# Reading a nanobody interface on an NfeD-like domain

The target is an NfeD-like C-terminal domain-containing protein from Pseudonocardiaceae, possibly just one domain of it. The site lies mainly on strands, with some helix and loop, and includes the end of the chain.

Target sequence: MRAVDRSGAPDDPADPPVREPGRPRRTGAAEQATVHTMHADGSVTLLSDGGVLFDAGAAAVAEGGWRALRPGQRVTVLRRGRVVVAVVHPV

Starting nanobody sequence: QVQLAESGGGLVQPGGSLRLSCSASGGTLPLIYQGWYRQAPGKQRELVASILDGGGDRTNYADSVKGRFTISRDNVEKRVYLEMNNLKPEDTAVYYCNAFDGVELYWGQGTQVTVSS

Co-folded model of the target and the binder:
């Protein structure tokens, strides 16, 4: 799987590298977040519950089937390490 | 790589019931997030139900199906189910499952559900 490109401010929390031979990384996660801004290129800035802004690329947004996301909207972020793979409906 | 396969679709009368099943094969990682989506002709794909791995299985449902549909899963067999009761013509759609294994979000090929007199 290849991460989609991101635009906007960098966000570099220290994530661990791939740990297990022949396996995807254990950094996979599903977490709740709040939409901060939907951008014209289809990407989105999200706010973590810990108060950190981060970006999801247009492909990750499209994977969830969204036409538009609105500020304040709750979503589930599916990520592999720092890479947002998909933005889907909240759980 | 994970492959997902839906089954259990078919033709049913209004008020009837169906149970959809989604089986996952080809992967070794636990599935963190699984969901059911549906798409009727000419419409956008929409969420039906989702379930998050968390020991107690946190679930979410579209308002249009609350009280009628139930998502559940069997972690040992890597299956997720959608129990659909009191079906209505507006539930007619192709139903897709998806699953996230911490690396990628996978989609099944879909199973047709038709609710008609």
């Amino acid at each position: 799987m290849r991460a989609v490109d991101r635009s906007g401010a960098p966000d570099d929390p220290a994530d661990p590298p791939v740990r297990e031979p022949g396996r995807p990384r254990r950094t996979g996660a599903a977490e709740q977040a709040t939409v901060h801004t939907m951008h014209a290129d289809g990407s989105v800035t999200l706010l973590s519950d810990g108060g950190v802004l981060f970006d999801a690329g247009a492909a990750a947004v499209a994977e969830g089937g969204w036409r538009a996301l609105r500020p304040g909207q709750r979503v589930t972020v599916l990520r592999r390490g720092r890479v947002v793979v998909a933005v889907v409906h909240p759980v | 790589q994970v492959q997902l396969a839906e089954s259990g679709g078919g033709l049913v009368q209004p008020g009837g019931s169906l149970r959809l099943s989604c089986s996952a094969s080809g992967g070794t990682l636990p599935l963190i997030y699984q969901g059911w989506y549906r798409q009727a002709p000419g419409k956008q794909r929409e969420l039906v139900a989702s379930i998050l791995d968390g020991g107690g299985d946190r679930t979410n449902y579209a308002d249009s199906v609350k009280g009628r549909f139930t998502i559940s899963r069997d972690n040992v067999e890597k299956r997720v189910y959608l129990e659909m009761n009191n079906l209505k013509p507006e539930d007619t759609a192709v139903y897709y499952c998806n699953a996230f294994d911490g690396v990628e979000l996978y989609w099944g090929q879909g199973t047709q559900v038709t609710v008609s007199s």

Numbering runs sequentially along each chain, not by an antibody scheme. All structures and changes in binding here are computed, not measured. Each candidate is compared with the parent, the best design so far.

## 1. L52E and E104A

Problem: Could L52E with E104A tighten the binder's predicted hold?

Solution: No, the predicted hold stays similar. In CDR2, L52 rests on target V91, while E52 also reaches A30 and hydrogen-bonds to Q32. CDR3 position 104 only grazes target V85 either way. The pose shifts, and losses elsewhere, including binder R58's bond to target V91, may offset the gains. The parent stays.

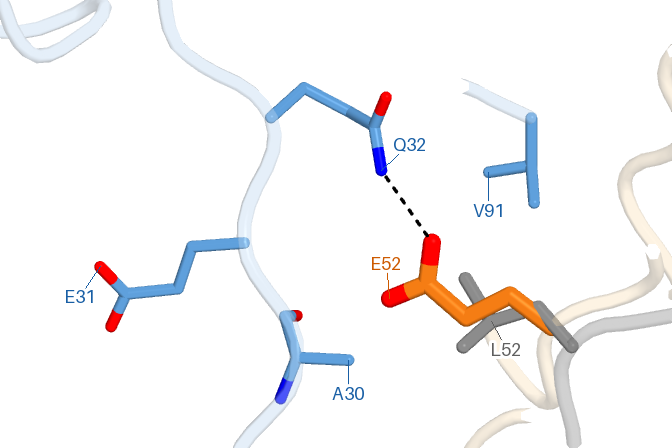
L52E beside target A30, Q32 and V91, with the old side chain gray, the new one orange and target residues blue. Throughout, dashed lines are the polar contacts of just the one model drawn; the description keeps to bonds found in a majority of the models.

## 2. Y33W and E104Y

Problem: Are Y33W and E104Y together a predicted gain, a loss or neutral?

Solution: A large predicted loss. The parent's Y33, in CDR1, lies against target L78, V88 and V91. Tryptophan may be too bulky there, but the candidate has no reliable pose, and E104Y could contribute.

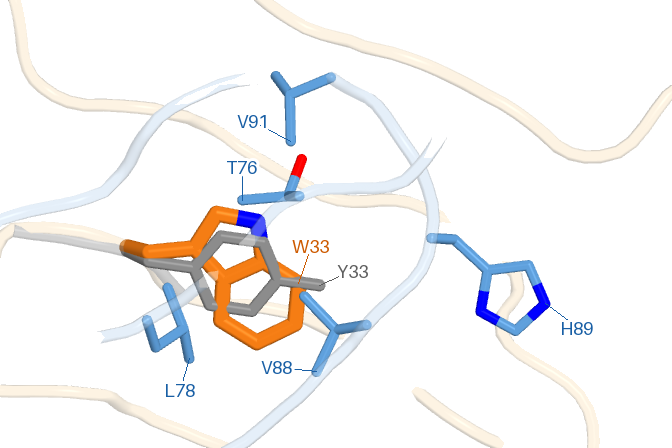
Y33W overlaid on the parent's pose, near target L78, V88 and V91.

## 3. I32L, V103A and E104V

Problem: Suppose I32L, V103A and E104V were present. Would predicted binding be poorer?

Solution: No, it is predicted to be about as good. Binder L32 adds target A29 to I32's contact with G28. In CDR3, A103 keeps V103's contact with target R80 and adds a backbone hydrogen bond, while V104 makes no lasting contact. Binder Y33 and R58 lose contacts with target V91, perhaps cancelling the gains. The parent stays.

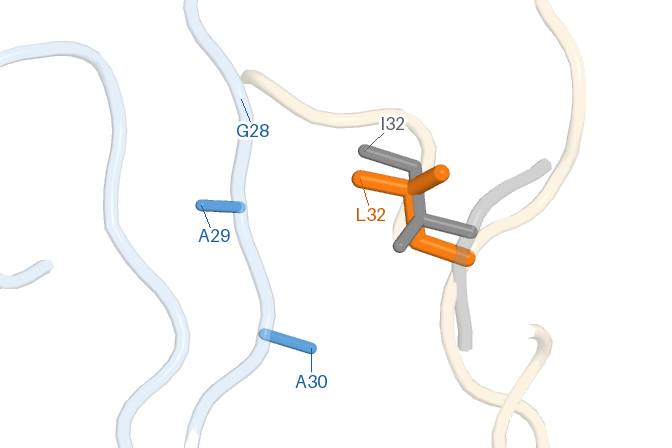
I32L beside target G28, A29 and A30.

## 4. L29M and Y33M

Problem: Could L29M with Y33M strengthen the modelled grip?

Solution: No, the modelled grip is far looser, and the placement uncertain. Binder L29 has no steady target contact, so suspicion falls on Y33M, which replaces a flat ring over target L78 and V88 with a flexible chain.

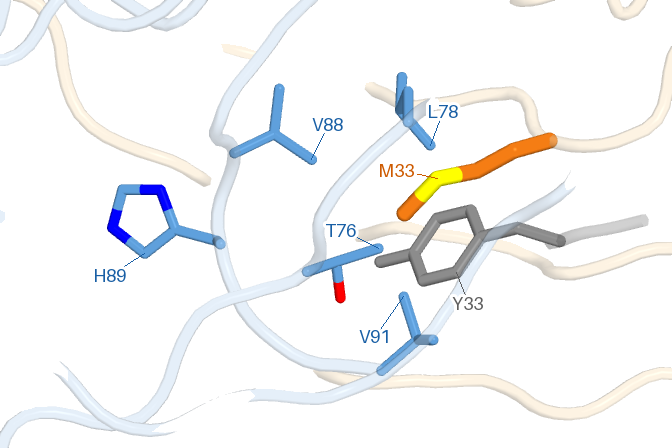
Y33M near target L78, V88 and V91.

## 5. I32V, I51M and L105Y

Problem: How should I32V, I51M and L105Y be labelled for predicted binding?

Solution: As a predicted loss, with no dependable pose. In the parent, I32 meets target G28, I51 brushes V91, and CDR3's L105 sits against E63 and L78. Tyrosine may crowd that last spot, though any of the three could be responsible.

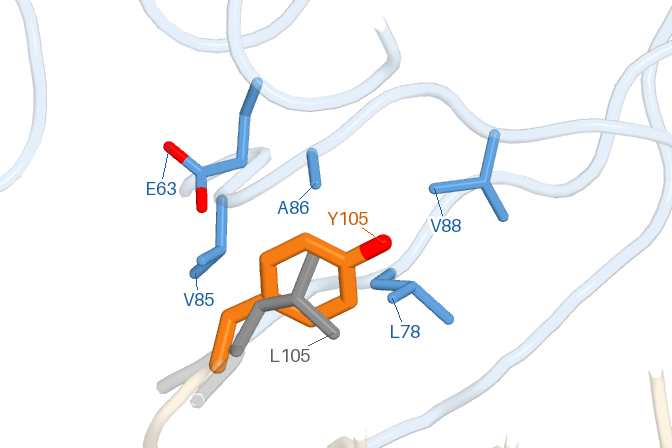
L105Y overlaid on the parent's pose, near target E63 and L78.

## 6. I32V and Y33D

Problem: With I32V and Y33D, would the binder be expected to do worse?

Solution: Yes, predicted binding is much poorer, and no clear pose emerges. Valine shortens the side chain facing target G28. Aspartate brings a charge to the greasy target L78 and V88, probably the greater cost.

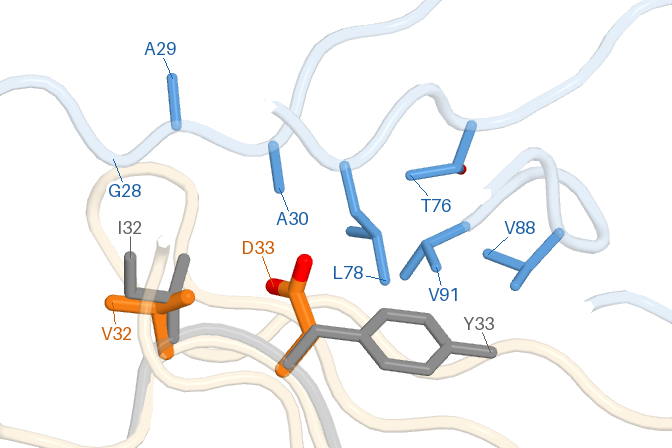
Y33D and I32V overlaid on the parent's pose, near target G28, L78 and V88.

## 7. L29Y and L105V

Problem: Could L29Y with L105V give a firmer computed hold?

Solution: No, the computed hold is much weaker, with no trustworthy pose. Valine may fall short of target E63 and L78, which L105 reaches. L29Y, at a position without steady contact, could instead disturb CDR1's shape.

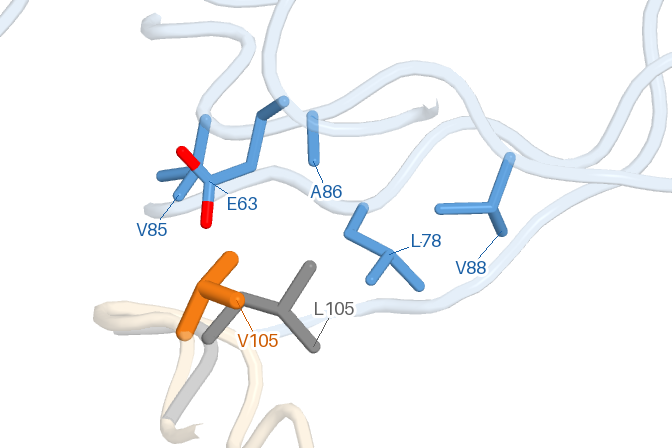
L105V overlaid on the parent's pose, near target E63 and L78.

## 8. F100I and E104Q

Problem: Do F100I and E104Q count as a predicted gain, a loss or neutral?

Solution: Neutral in the prediction, but in a different pose. CDR3's F100 covers target L78, R79 and V85, whereas I100 meets target H36, which Q104 just brushes. The tie therefore does not show that isoleucine suits the original site. The parent stays.

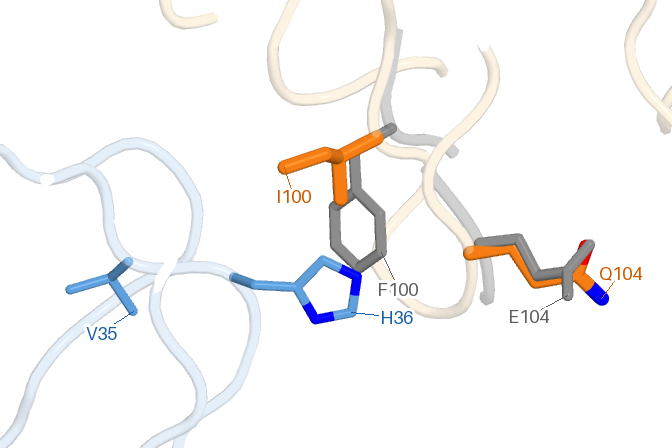
F100I and E104Q near target V35 and H36, with the parent overlaid on the new pose.

## 9. L52E and E104H

Problem: Suppose L52E came with E104H. Would modelled binding suffer?

Solution: Yes, modelled binding is far poorer and the pose unresolved. Only histidine in place of alanine at binder position 104 separates this from candidate 1. E104's faint contact with target V85 does not explain so large an effect.

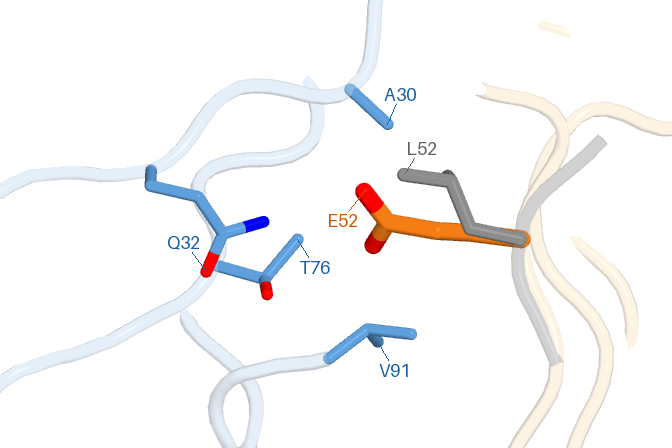
L52E overlaid on the parent's pose, near target A30, Q32 and V91.

## 10. L29S and F100V

Problem: Could L29S with F100V tighten the expected hold?

Solution: No, a far looser hold is expected, without a convincing pose. Valine probably cannot span target L78, R79 and V85 as F100's ring does, although L29S may share the blame.

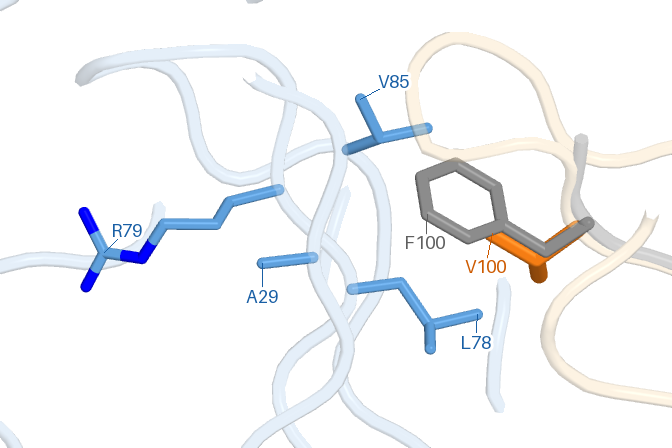
F100V overlaid on the parent's pose, near target L78, R79 and V85.

## 11. Y33G and L105I

Problem: Which predicted label fits Y33G with L105I: gain, loss or neutral?

Solution: A large predicted loss, with the binder's position uncertain. Glycine removes Y33's side chain and isoleucine moves L105's branch point. Both parent residues touch target L78, so that patch likely loses cover.

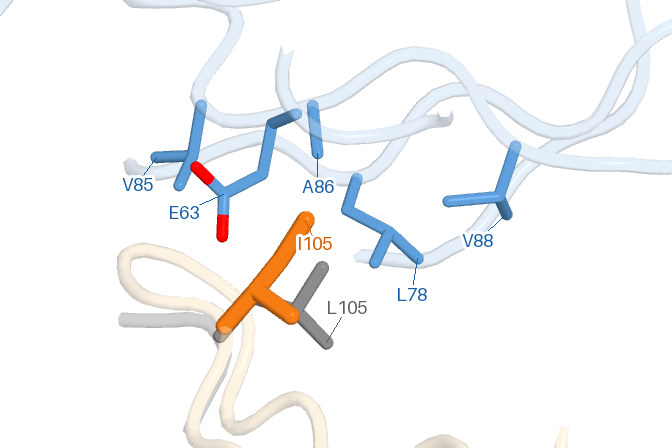
L105I overlaid on the parent's pose, near target E63 and L78.

## 12. T28L and F100N

Problem: Would T28L and F100N make this a poorer binder in the model?

Solution: Yes, it is modelled as poorer and lacks a reliable pose. Binder T28 makes no steady contact, so the likelier cause is small, polar asparagine replacing the ring against target L78 and V85.

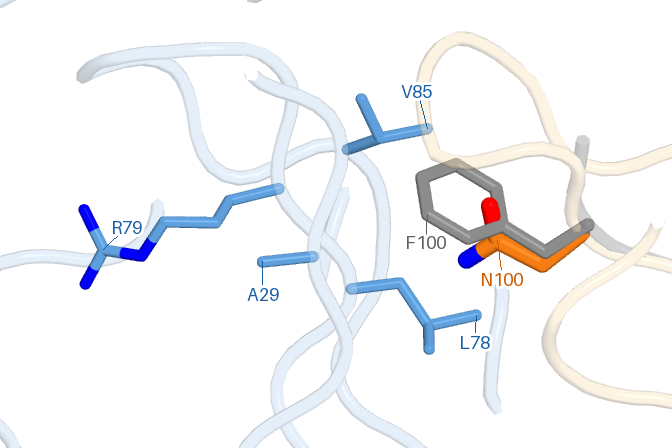
F100N overlaid on the parent's pose, near target L78, R79 and V85.

## 13. L52Q and V103E

Problem: Could L52Q with V103E give a tighter predicted hold?

Solution: Yes, the predicted hold is tighter. Q52 keeps L52's contact with target V91 and hydrogen-bonds to Q32 and the A30 backbone. Unlike glutamate, its amide can donate as well as accept. E103 stays against target R80, adding a backbone hydrogen bond and a plausibly helpful opposite charge. Binder Y33 and Y37 gain bonds to target H89, while R58 loses its bond to V91. Both mutations enter the parent, their shares unknown.

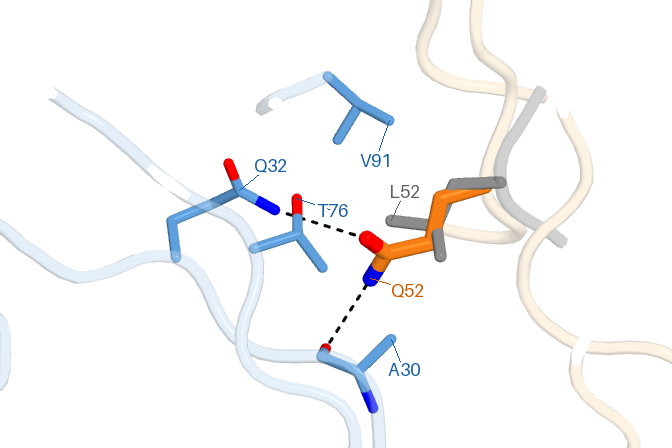
L52Q beside target A30, Q32 and V91.

## 14. Y33F and E103I

Problem: Are Y33F and E103I a gain, a loss or neutral for computed binding?

Solution: A large computed loss, with no settled pose. Phenylalanine lacks the hydroxyl that presumably bonds Y33 to the target H89 backbone. Isoleucine also removes the charge beside target R80, so neither mutation is isolated.

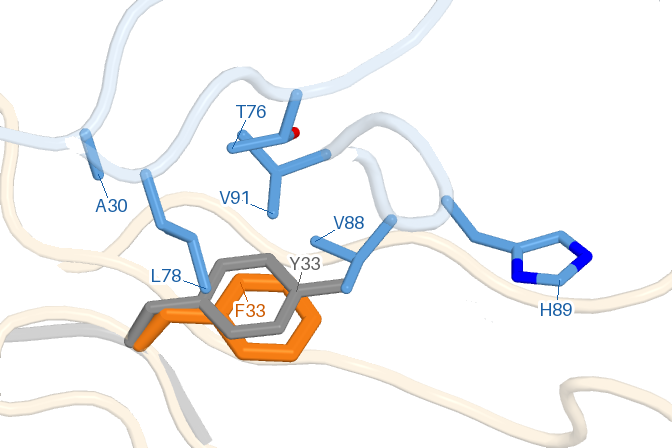
Y33F overlaid on the parent's pose, near target L78, V88 and H89.

## 15. G54D, E103V and L105F

Problem: Suppose G54D, E103V and L105F were present. Would predicted binding weaken?

Solution: Yes, it is predicted to be poorer. Binder F105 adds target A86 and V88 to L105's contacts, V103 retains those with R80, and position 54 still has no steady partner. The contacts do not explain the drop. The parent stays.

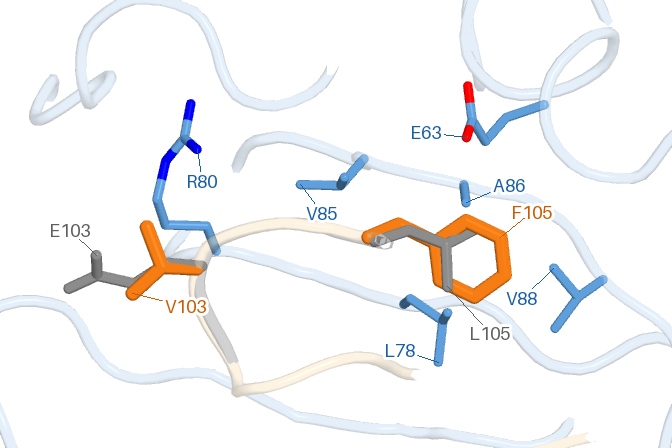
L105F and E103V near target E63, L78 and R80, with the parent overlaid on the new pose.

## 16. S50V, Q52L and E103V

Problem: Could S50V, Q52L and E103V firm up the modelled hold?

Solution: Yes, the modelled hold is tighter. In CDR2, S50 bonds to the target P90 backbone, whereas V50 only skims H89, P90 and V91. L52 gives up Q52's hydrogen bonds, and V103 loses the backbone bond to target R80. These two reversions leave S50V as the only difference from the start, so it earns the credit. Valine may suit the nonpolar surroundings or steady its own strand. This becomes the parent.

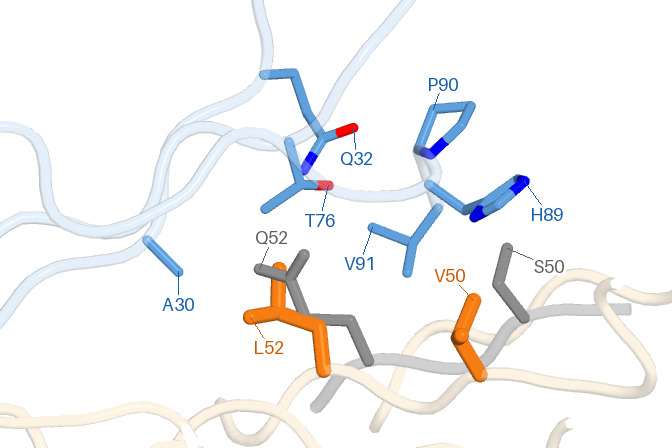
Q52L and S50V near target A30, Q32, P90 and V91.

## 17. L52Q and V103E with V50

Problem: On this parent, are L52Q and V103E a predicted gain, a loss or neutral?

Solution: A predicted gain. Q52 restores the hydrogen bonds to target A30 and Q32, E103 regains the backbone bond to R80, and binder I32 again meets target A29. The pair helps with either serine or valine at position 50, and is kept.

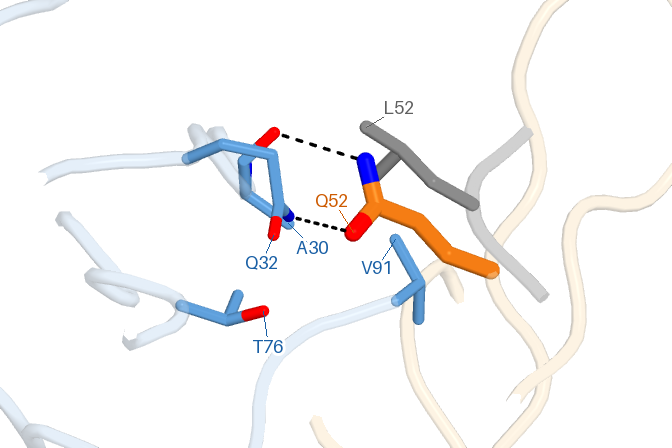
L52Q beside target A30, Q32 and V91.

## What this target wants

The best design is candidate 17, carrying S50V, L52Q and V103E. It is predicted to bind far better than the start, with a confidently modelled interface.

Final sequence: QVQLAESGGGLVQPGGSLRLSCSASGGTLPLIYQGWYRQAPGKQRELVAVIQDGGGDRTNYADSVKGRFTISRDNVEKRVYLEMNNLKPEDTAVYYCNAFDGEELYWGQGTQVTVSS

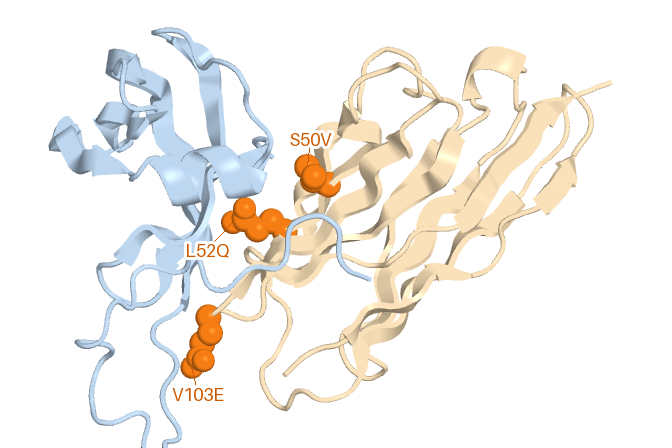
The final complex, with the target pale blue, the binder pale orange and side chains that differ from the start as orange spheres.

The predictions favor a hydrophobic core of binder Y33, F100 and L105 around target L78, with tyrosine also bonding to the H89 backbone. They favor valine at binder position 50 against target V91, and the pairing of glutamine at 52, bonding to target A30 and Q32, with glutamate at 103 beside R80. Framework residues Y37, L47 and N60 help hold target H89 to V91.

They argue against replacing Y33, shrinking F100 or reshaping L105, although those mutations always come with others. Extra contacts alone do not guarantee better predicted binding.